Designing a minibinder against a bacterial deoxynucleoside kinase

The target was a deoxynucleoside kinase from Enterobacterales, or possibly one domain of it. Its binding site was a mostly helical surface, with leucine, isoleucine and aromatic side chains lying among polar and charged ones.

Target sequence: MRENFLFMDPWSAPARVKIQHRRPVYICLSGNSGAGKSTLLRKIAVALYQEDEHTLAIDEKAVHHHLLPYLFDDTPRYGYLIQLNFMIQRALLIKSWLEQGYNLVMERSHVEDYIFINFLRRAEYITASQYESYMSLWREIAKLLPDPDVIVLMDFDLHHSLNNLNRDEQCGIRPQEFPDEAMKEKWLGGWHDEYQTFITNLPDSLQARVVKFSAADTVEKLSDKVLGNIREIRSSHASKDYCLSDY

The binder was a chain of 69 residues forming three helices.

Starting sequence: MRKTKKERIKELRRLSKLLRKKVDKFMVEEGMSAKDKGEIQKEMAAMETKLINFDPDDAIKGMKELAKE

Structure prediction before any mutation:
């Protein structure tokens, strides 16, 4: 398995000043809206923090766009721009913290960002030209970032996601973001399908990093498995000098 | 080794500049409208400002308190 920082672009190139720290790990939680990622994110992050204090948890709210409230009012106008912004913002967030030596436990990942554009294209909200442009930039950004060391897949069906979303809206925990039930089902359903395709299409090297979390699992058991995987990765790699050099 | 705040901000600005160069070149090559390019540039600047204002020591303290629970 390649070391994460050896494949980062010139941002990781040698510098005048070496930074002496352990190789940071990049853990992500992947799954549909309403799958329960936030609760699991916190538990994994605390567990990792107890072994390595240089650990940050980053939820989906770390990336924002001021036009997001208007997405459903005019999806062809706003959808492409919003998704492009999320991809770019996520890249900066991931790169900057990993380069500073922090372990990252993150809700969503840069490797899954394209699935949302796939949905917009399949639903004909964006043009083929916009899709190809997004994918071109996504490929460039992927070269700038390491692969996640562990991908926690929230393996729940669409009904589970809808129930959680509806419950959270009724309880006031989550705002009503969809204009009606038909739109909610269309979008969560579309995202669900894209996550299924995403998992099947992962290259073998990333498939090996997937840890599924389903209704039969407990947070404690999953956290133990994730930490076991991290310990194995760390025992296989020595600490590396790397540089936040002049690029 | 722990970086000073000034050192972290300097490195963050450097990283942001490198990403911005790649994105700006991409947006020109794809023929994006001036309005759409402006929106992306604005949001990149906002993210940079958010990261500048974020203190890792405060996040570590938060994780430490959470871990005690």
């Amino acid at each position: 398995m390649r070391e994460n920082f050896l494949f980062m672009d010139p941002w990781s190139a040698p510098a005048r000043v070496k930074i002496q720290h352990r190789r940071p790990v990049y853990i992500c939680l992947s799954g549909n809206s309403g799958a329960g990622k936030s609760t699991l994110l916190r538990k994994i992050a605390v567990a990792l923090y107890q072994e390595d204090e240089h650990t940050l948890a980053i939820d989906e709210k770390a990336v924002h766009h001021h036009l997001l409230p208007y997405l459903f009012d005019d999806t062809p106008r706003y959808g492409y721009l919003i998704q492009l912004n999320f991809m770019i913002q996520r890249a900066l967030l991931i790169k900057s913290w990993l380069e500073q030596g922090y372990n990252l436990v993150m809700e969503r990942s840069h490797v899954e960002d394209y699935i949302f554009i796939n949905f917009l294209r399949r639903a004909e909200y964006i043009t083929a030209s916009q899709y190809e442009s997004y994918m071109s930039l996504w490929r460039e950004i992927a070269k700038l970032l390491p692969d996640p060391d562990v991908i926690v897949l929230m393996d729940f069906d669409l009904h589970h996601s809808l129930n959680n979303l509806n419950r959270d809206e009724q309880c006031g925990i989550r705002p009503q973001e969809f204009p009606d039930e038909a739109m909610k089902e269309k979008w969560l359903g579309g995202w669900h399908d894209e996550y299924q395709t995403f998992i099947t299409n992962l290259p073998d090297s990333l498939q090996a990093r997937v840890v599924k979390f389903s209704a039969a699992d407990t947070v404690e058991k999953l956290s133990d498995k994730v930490l076991g995987n991290i310990r194995e990765i760390r025992s296989s790699h020595a600490s590396k000098d790397y540089c936040l050099s002049d690029y | 080794m722990r970086k000073t705040k000034k050192e972290r901000i300097k490195e963050l600005r450097r990283l942001s500049k490198l990403l911005r160069k790649k994105v700006d070149k991409f947006m020109v090559e794809e023929g994006m409208s001036a309005k759409d390019k402006g929106e992306i540039q604005k949001e990149m600047a906002a993210m940079e400002t958010k990261l500048i204002n974020f203190d890792p020591d405060d996040a570590i303290k938060g994780m430490k308190e959470l871990a005690k629970e």

All structures and binding effects described here were computed, and none was measured. Each step applied swaps to the incumbent, the best design up to that point. Swaps always refer to the binder, while three-letter residue names refer to the target unless marked as the binder's.

1. M32F/E39Q replaced a loop methionine resting on Leu84 and a helix 2 glutamate that hydrogen-bonded to His66 and lay against Leu67 and Leu81. The pair ranked worse and was dropped. Phenylalanine kept the Leu84 contact, but glutamine only grazed His66, so the lost grip at position 39 was the likelier cause.

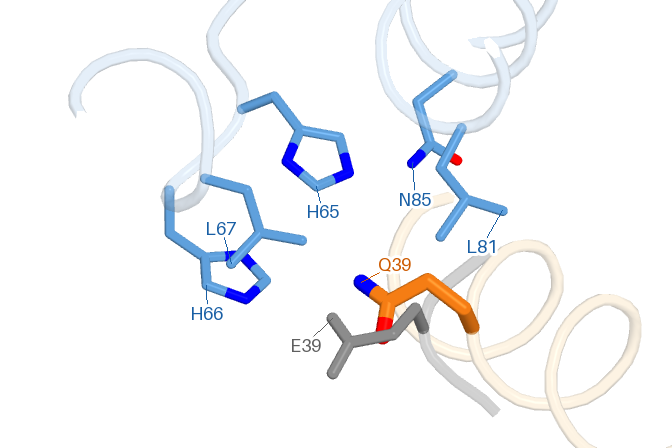
E39Q, with the old side chain in gray, the new one in orange, and target residues including His66, Leu67 and Leu81 in blue. Only one of the repeated predictions is pictured each time, with dashes for its possible hydrogen bonds; the discussion ignores those that don't recur across predictions.

2. R2L/K42D changed a loop arginine with no lasting target contact and a helix 2 lysine lying against His66. The design ranked far better and became the incumbent. The binder shifted its pose, with leucine settling on His54 and Tyr102 and aspartate making no stable contact. The new nonpolar contact or the repositioning may have helped, but neither swap was tested alone.

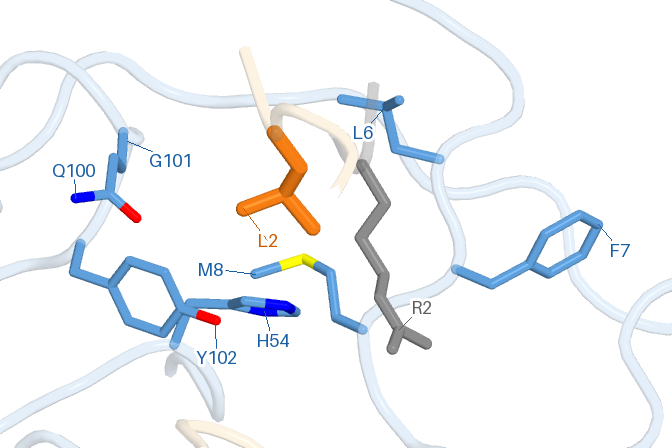
R2L near target His54 and Tyr102, with the old binder laid onto the new pose.

3. L15I/E39F altered a helix 1 leucine touching Leu92, Lys95 and Ser96, and the glutamate that hydrogen-bonded to His65 and His66 beside Leu67 and Leu81. These swaps were predicted to boost binding, and both were kept. Isoleucine met Lys95, Ser96 and Glu99, while phenylalanine covered His65, Leu67 and Leu81. A ring plausibly suited those leucines better than a charge did, though isoleucine may have contributed.

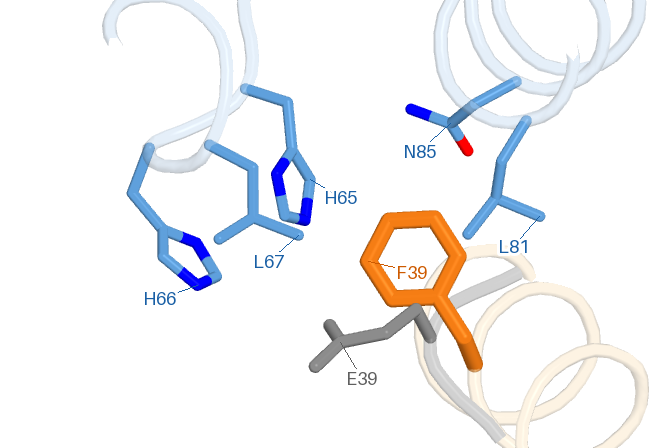
E39F among target His65, Leu67 and Leu81.

4. E43D/P56R shortened a helix 2 glutamate that touched Asn85 and made a backbone hydrogen bond with Gln89, and replaced a helix 3 proline resting on Tyr102. The ranking hardly moved, so the incumbent stayed. Aspartate hydrogen-bonded to Asn85 and touched His65 and Gln89, whereas arginine only brushed His54 and Tyr102. A gain and a loss may have cancelled.

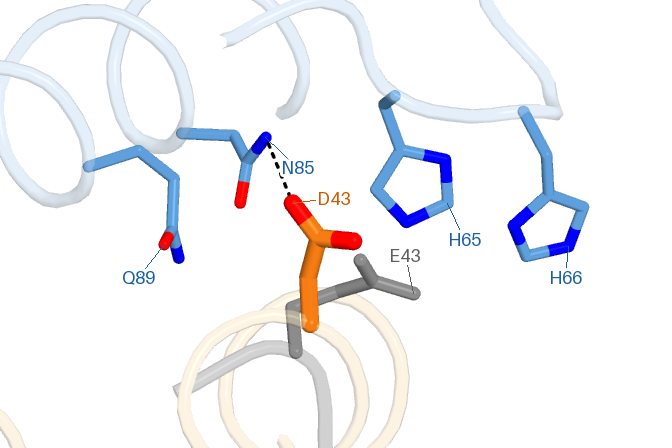
E43D beside target His65, Asn85 and Gln89.

5. D36H/L51F changed an aspartate against Leu81 and a leucine against Leu92 and Trp97, both in helix 2. The variant was predicted to diminish binding and was set aside. Both new residues kept those contacts, and phenylalanine added Leu93 and Ser96. The contacts did not explain the decline: touching more of the target was no guarantee of improvement.

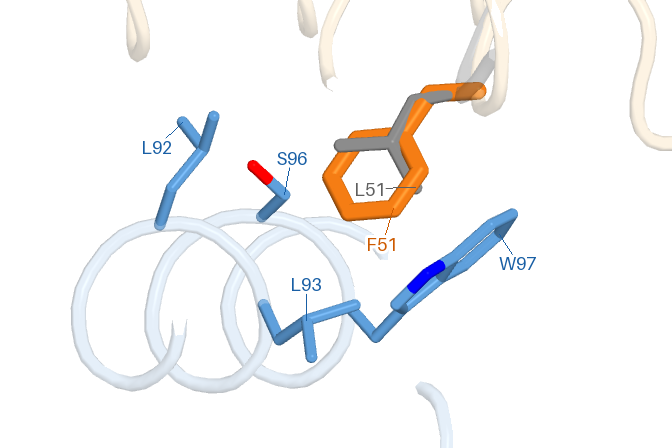
L51F with target Leu92, Leu93, Ser96 and Trp97.

6. K22T/F26I replaced two helix 1 residues: a lysine that formed a salt bridge with Glu140 and touched Leu144, and a phenylalanine seated on Leu84, Ser133 and Leu137. The result ranked far worse and was discarded. Threonine kept Leu144 but lost the salt bridge, and isoleucine left Leu84 and Ser133 to lie on Ser136, Leu137 and Glu140. Losing the charge pair, the ring's reach or both probably loosened this region.

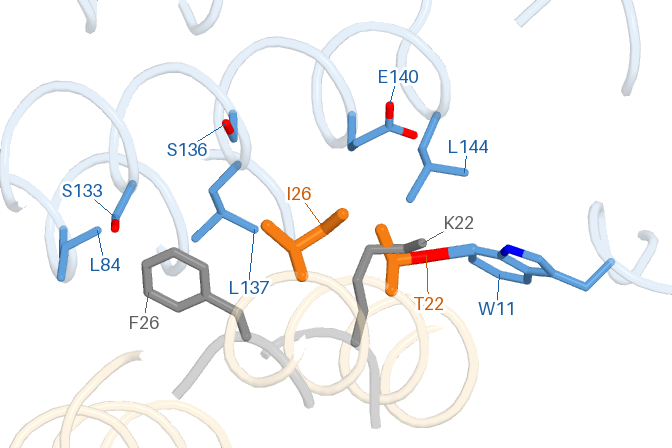
K22T and F26I near target Leu84, Leu137, Glu140 and Leu144.

7. L19P/F26L changed the helix 1 leucine lying on Ala91 and Leu92, together with that same phenylalanine. The pair ranked far worse, leaving the incumbent in place. The variant could not be placed reliably on the target, so its contacts were unknown. Proline lacks the amide hydrogen that a helix needs and may have disrupted helix 1, although removing the ring could also have mattered.

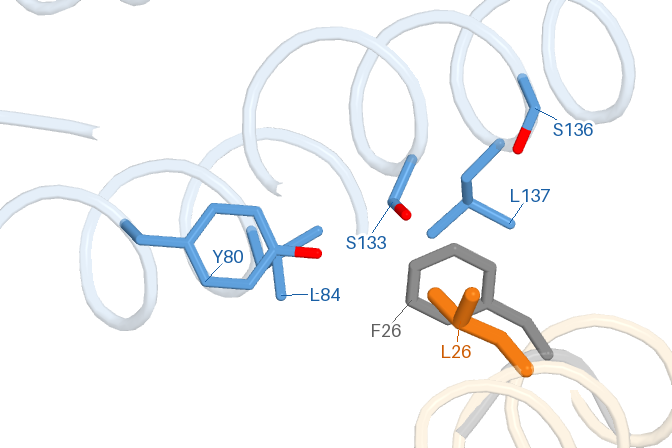
F26L near target Leu84, Ser133 and Leu137, with the variant laid onto the earlier design's pose.

8. F54V/L66I exchanged a loop phenylalanine touching Leu56 and Trp97 and a helix 3 leucine touching Val46. Predicted binding was essentially unchanged, and neither swap was kept. Valine held only Trp97, while isoleucine reached Arg42 as well as Val46, and the binder's Glu69 formed a salt bridge with Arg42. These gains perhaps offset the lost Leu56 contact.

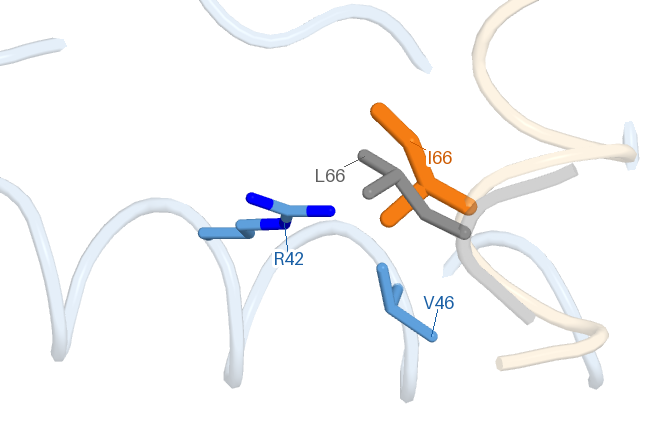
L66I next to target Arg42 and Val46.

9. E11L/I60Q replaced a helix 1 glutamate sitting near the similarly charged Glu99 and a helix 3 isoleucine resting on Tyr49. This design ranked better and took over as incumbent. Leucine lay against Glu99 and Gln100, and glutamine hydrogen-bonded to the backbone of Glu53. Relief of charge repulsion was a plausible benefit, even though the binder's Arg14 lost its salt bridge with Glu99, but the swaps were not separated.

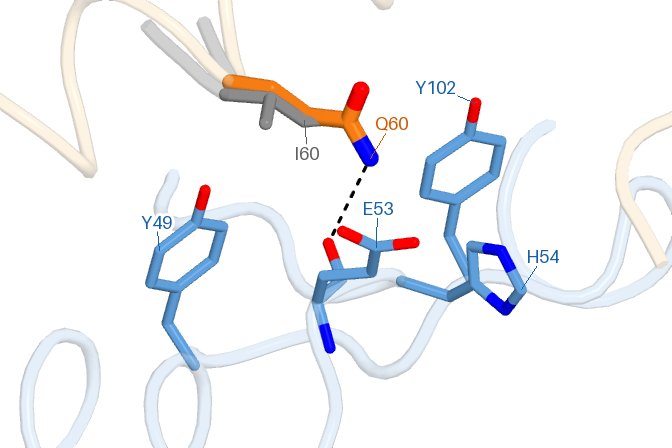
I60Q with target Tyr49, Glu53, His54 and Tyr102.

10. F54Q/L66E changed the loop phenylalanine, then touching Trp97, and the leucine on Val46. The combination was predicted to boost binding and was carried forward. Glutamine only skimmed Trp97, while glutamate lay against Val46 and Arg42, whose positive charge may have suited it. The binder's Gln60 and Met63 gained contact with Leu56, and its Leu2 left His54 and Tyr102. Closer seating of helix 3, through either swap, could explain the gain.

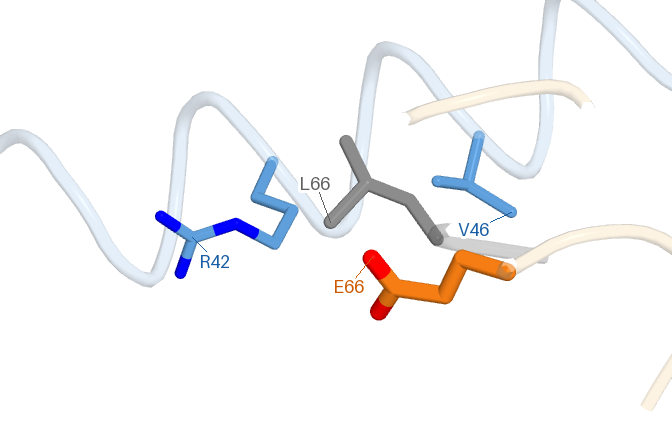
L66E beside target Arg42 and Val46.

11. L11P/I40L altered the leucine that by then touched Phe7, Ile19, Glu99 and Gln100, and a helix 2 isoleucine against Leu81, Asn85 and Ile88. The variant ranked worse and was dropped. Proline kept only a faint contact with Glu99, and the new leucine missed Ile88. Lost packing at either position, or a proline-distorted helix, was the likely cost.

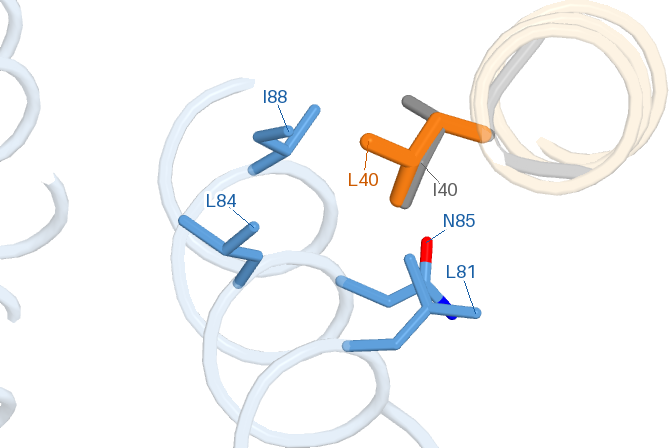
I40L among target Leu81, Leu84, Asn85 and Ile88.

12. E29R/K35E reversed the charges of a helix 1 glutamate and a helix 2 lysine, neither in regular contact with the target. The design ranked about level with the incumbent, which stayed. Arginine hydrogen-bonded to Ser136, and glutamate formed a salt bridge with Arg77. Polar contacts at an interface's edge compete with water, which may be why these brought no clear gain.

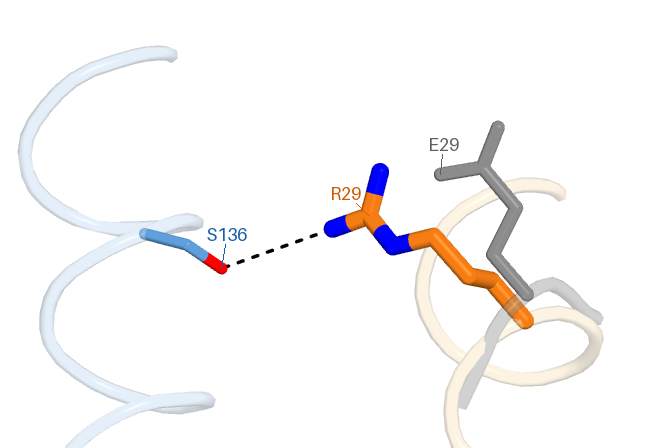
E29R alongside target Ser136.

13. L18E/E29R paired the same arginine swap with replacement of a helix 1 leucine that only grazed Lys95 and Leu144. Predicted binding held steady, and the swaps were not adopted. Glutamate made no stable contact, while arginine this time formed a salt bridge with Glu140. The leucine had probably contributed little, and the arginine's change of partner suggested no strong preference.

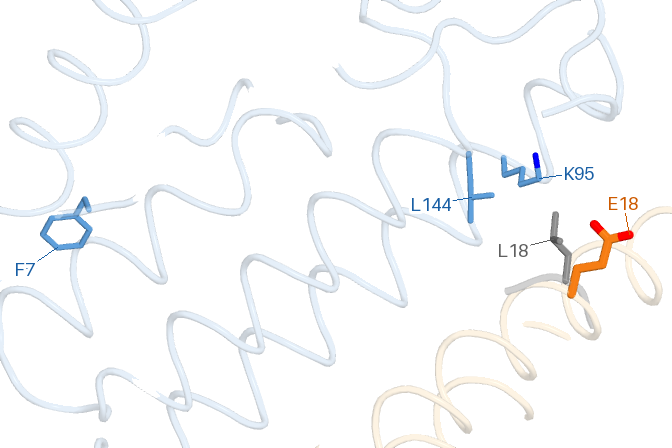
L18E near target Phe7, Lys95 and Leu144.

14. M1S/M44L replaced the terminal methionine, whose backbone hydrogen-bonded to that of Gln20, and a helix 2 methionine on Ile88. With no clear change in rank, the incumbent remained. Serine scarcely reached Gln20, while leucine kept Ile88 and added Leu92. Leucine seemed an adequate nonpolar substitute at position 44.

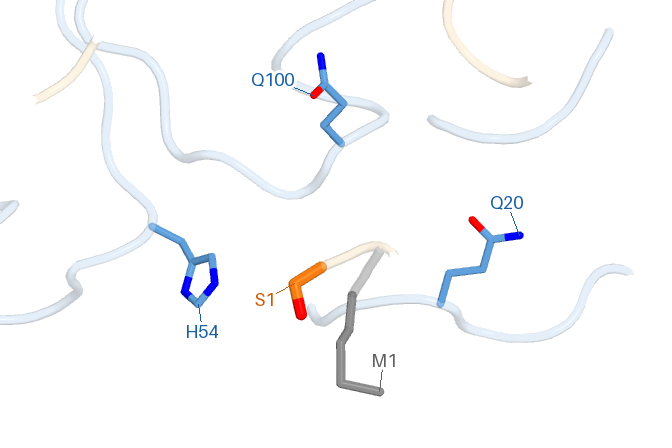
M1S with target Gln20, His54 and Gln100.

15. R14S/V23W changed an arginine against Phe7 and a valine against Ile88, both in helix 1. The swaps were predicted to diminish binding and were discarded. Serine lost Phe7, while tryptophan spread over Leu84, Ile88 and Leu137. The binder's Met32 came off Leu84 and its Ile40 off Leu81, so the large ring may have displaced its neighbours, although the lost arginine contact could also have counted.

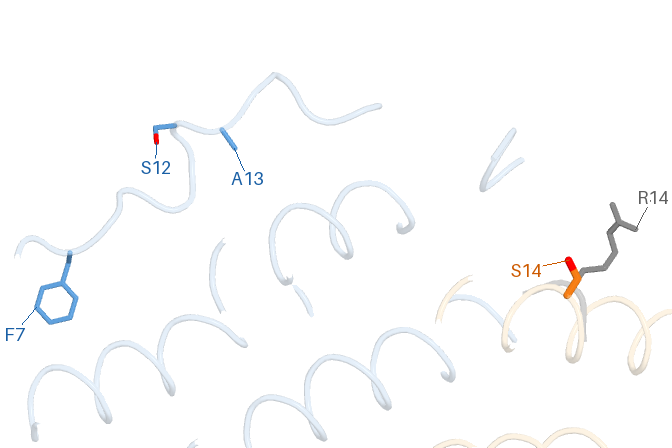
R14S near target Phe7, Ser12 and Ala13.

16. K25R/E43S exchanged a helix 1 lysine with no lasting target contact and the glutamate beside Asn85 and Gln89. The ranking was much the same, and the incumbent stood. Arginine also stayed clear of the target, while serine hydrogen-bonded to Asn85 and Gln89. Position 43 appeared to accept polar side chains of different lengths.

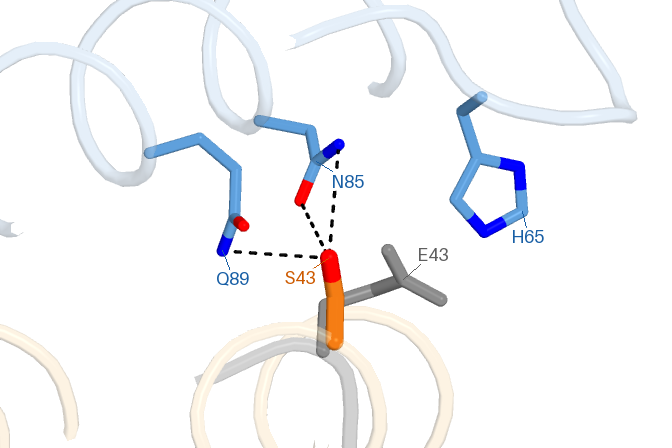
E43S beside target His65, Asn85 and Gln89.

17. L2K/Q60I replaced the loop leucine, by then resting on Ile19, and the glutamine that touched Tyr49 and Leu56 and hydrogen-bonded to the backbones of Glu53 and Thr55. Predicted binding barely changed, so neither swap was kept. Lysine made no stable contact, and isoleucine lay against Tyr49, Leu56 and Tyr102. Nonpolar packing may have made up for the hydrogen bonds, and the leucine seemed dispensable in this pose.

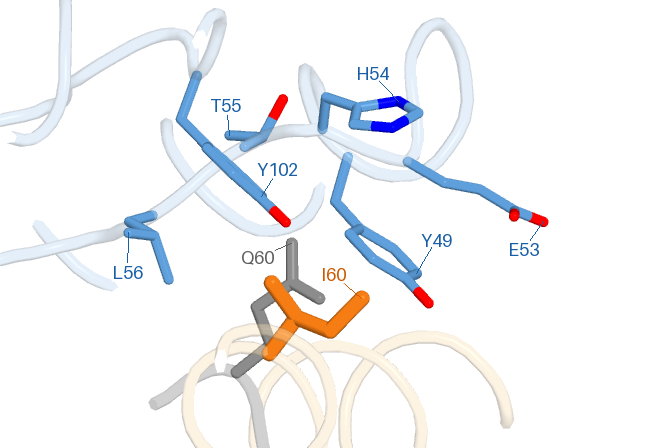
Q60I among target Tyr49, Glu53, Thr55, Leu56 and Tyr102.

The best design overall came from step 10 and carried R2L/E11L/L15I/E39F/K42D/F54Q/I60Q/L66E. It ranked far better than the start, and its interface was predicted with confidence.

Final sequence: MLKTKKERIKLLRRISKLLRKKVDKFMVEEGMSAKDKGFIQDEMAAMETKLINQDPDDAQKGMKEEAKE

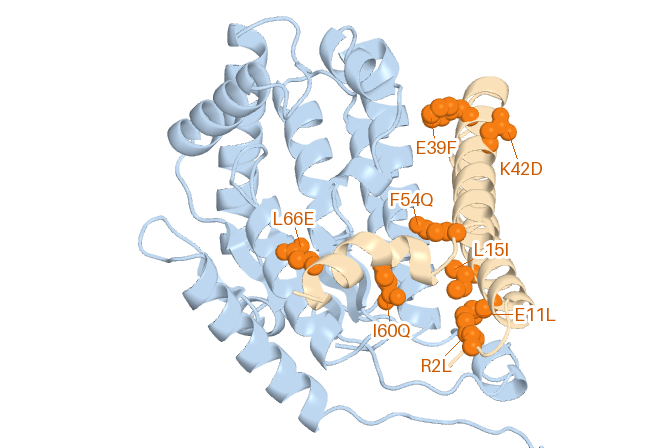
The final complex, with the target in pale blue, the binder in pale orange and side chains that differ from the start as orange spheres.

The predictions favored a binder that covered the target's nonpolar stretch of Leu81, Leu84, Ile88 and Leu92. The binder did so with its Leu19, Val23 and Phe26 in helix 1 and its Phe39, Ile40, Met44 and Met47 in helix 2, while its Leu51 and Met63 extended the packing to the target's Trp97 and Tyr49, respectively. The preferred designs had aromatic rings at binder positions 26 and 39 and aliphatic side chains at 11, 15, 19, 23, 40 and 51.

Around that core, they favored compatible charges: lysine at binder position 22 facing Glu140, an uncharged leucine at 11 beside Glu99, and glutamate at 66 near Arg42. Aspartate in place of lysine at 42 accompanied the largest gain. Binder positions 43, 44 and 60 tolerated alternatives, and extra polar contacts from 29 and 35 brought no evident benefit.

The predictions argued against proline in helix 1, bulky rings at binder positions 23 and 51, smaller residues at 22 and 26, and a residue at 39 that let go of Leu67 and Leu81. Because every swap was made with a partner, each of these single-position preferences remained an inference.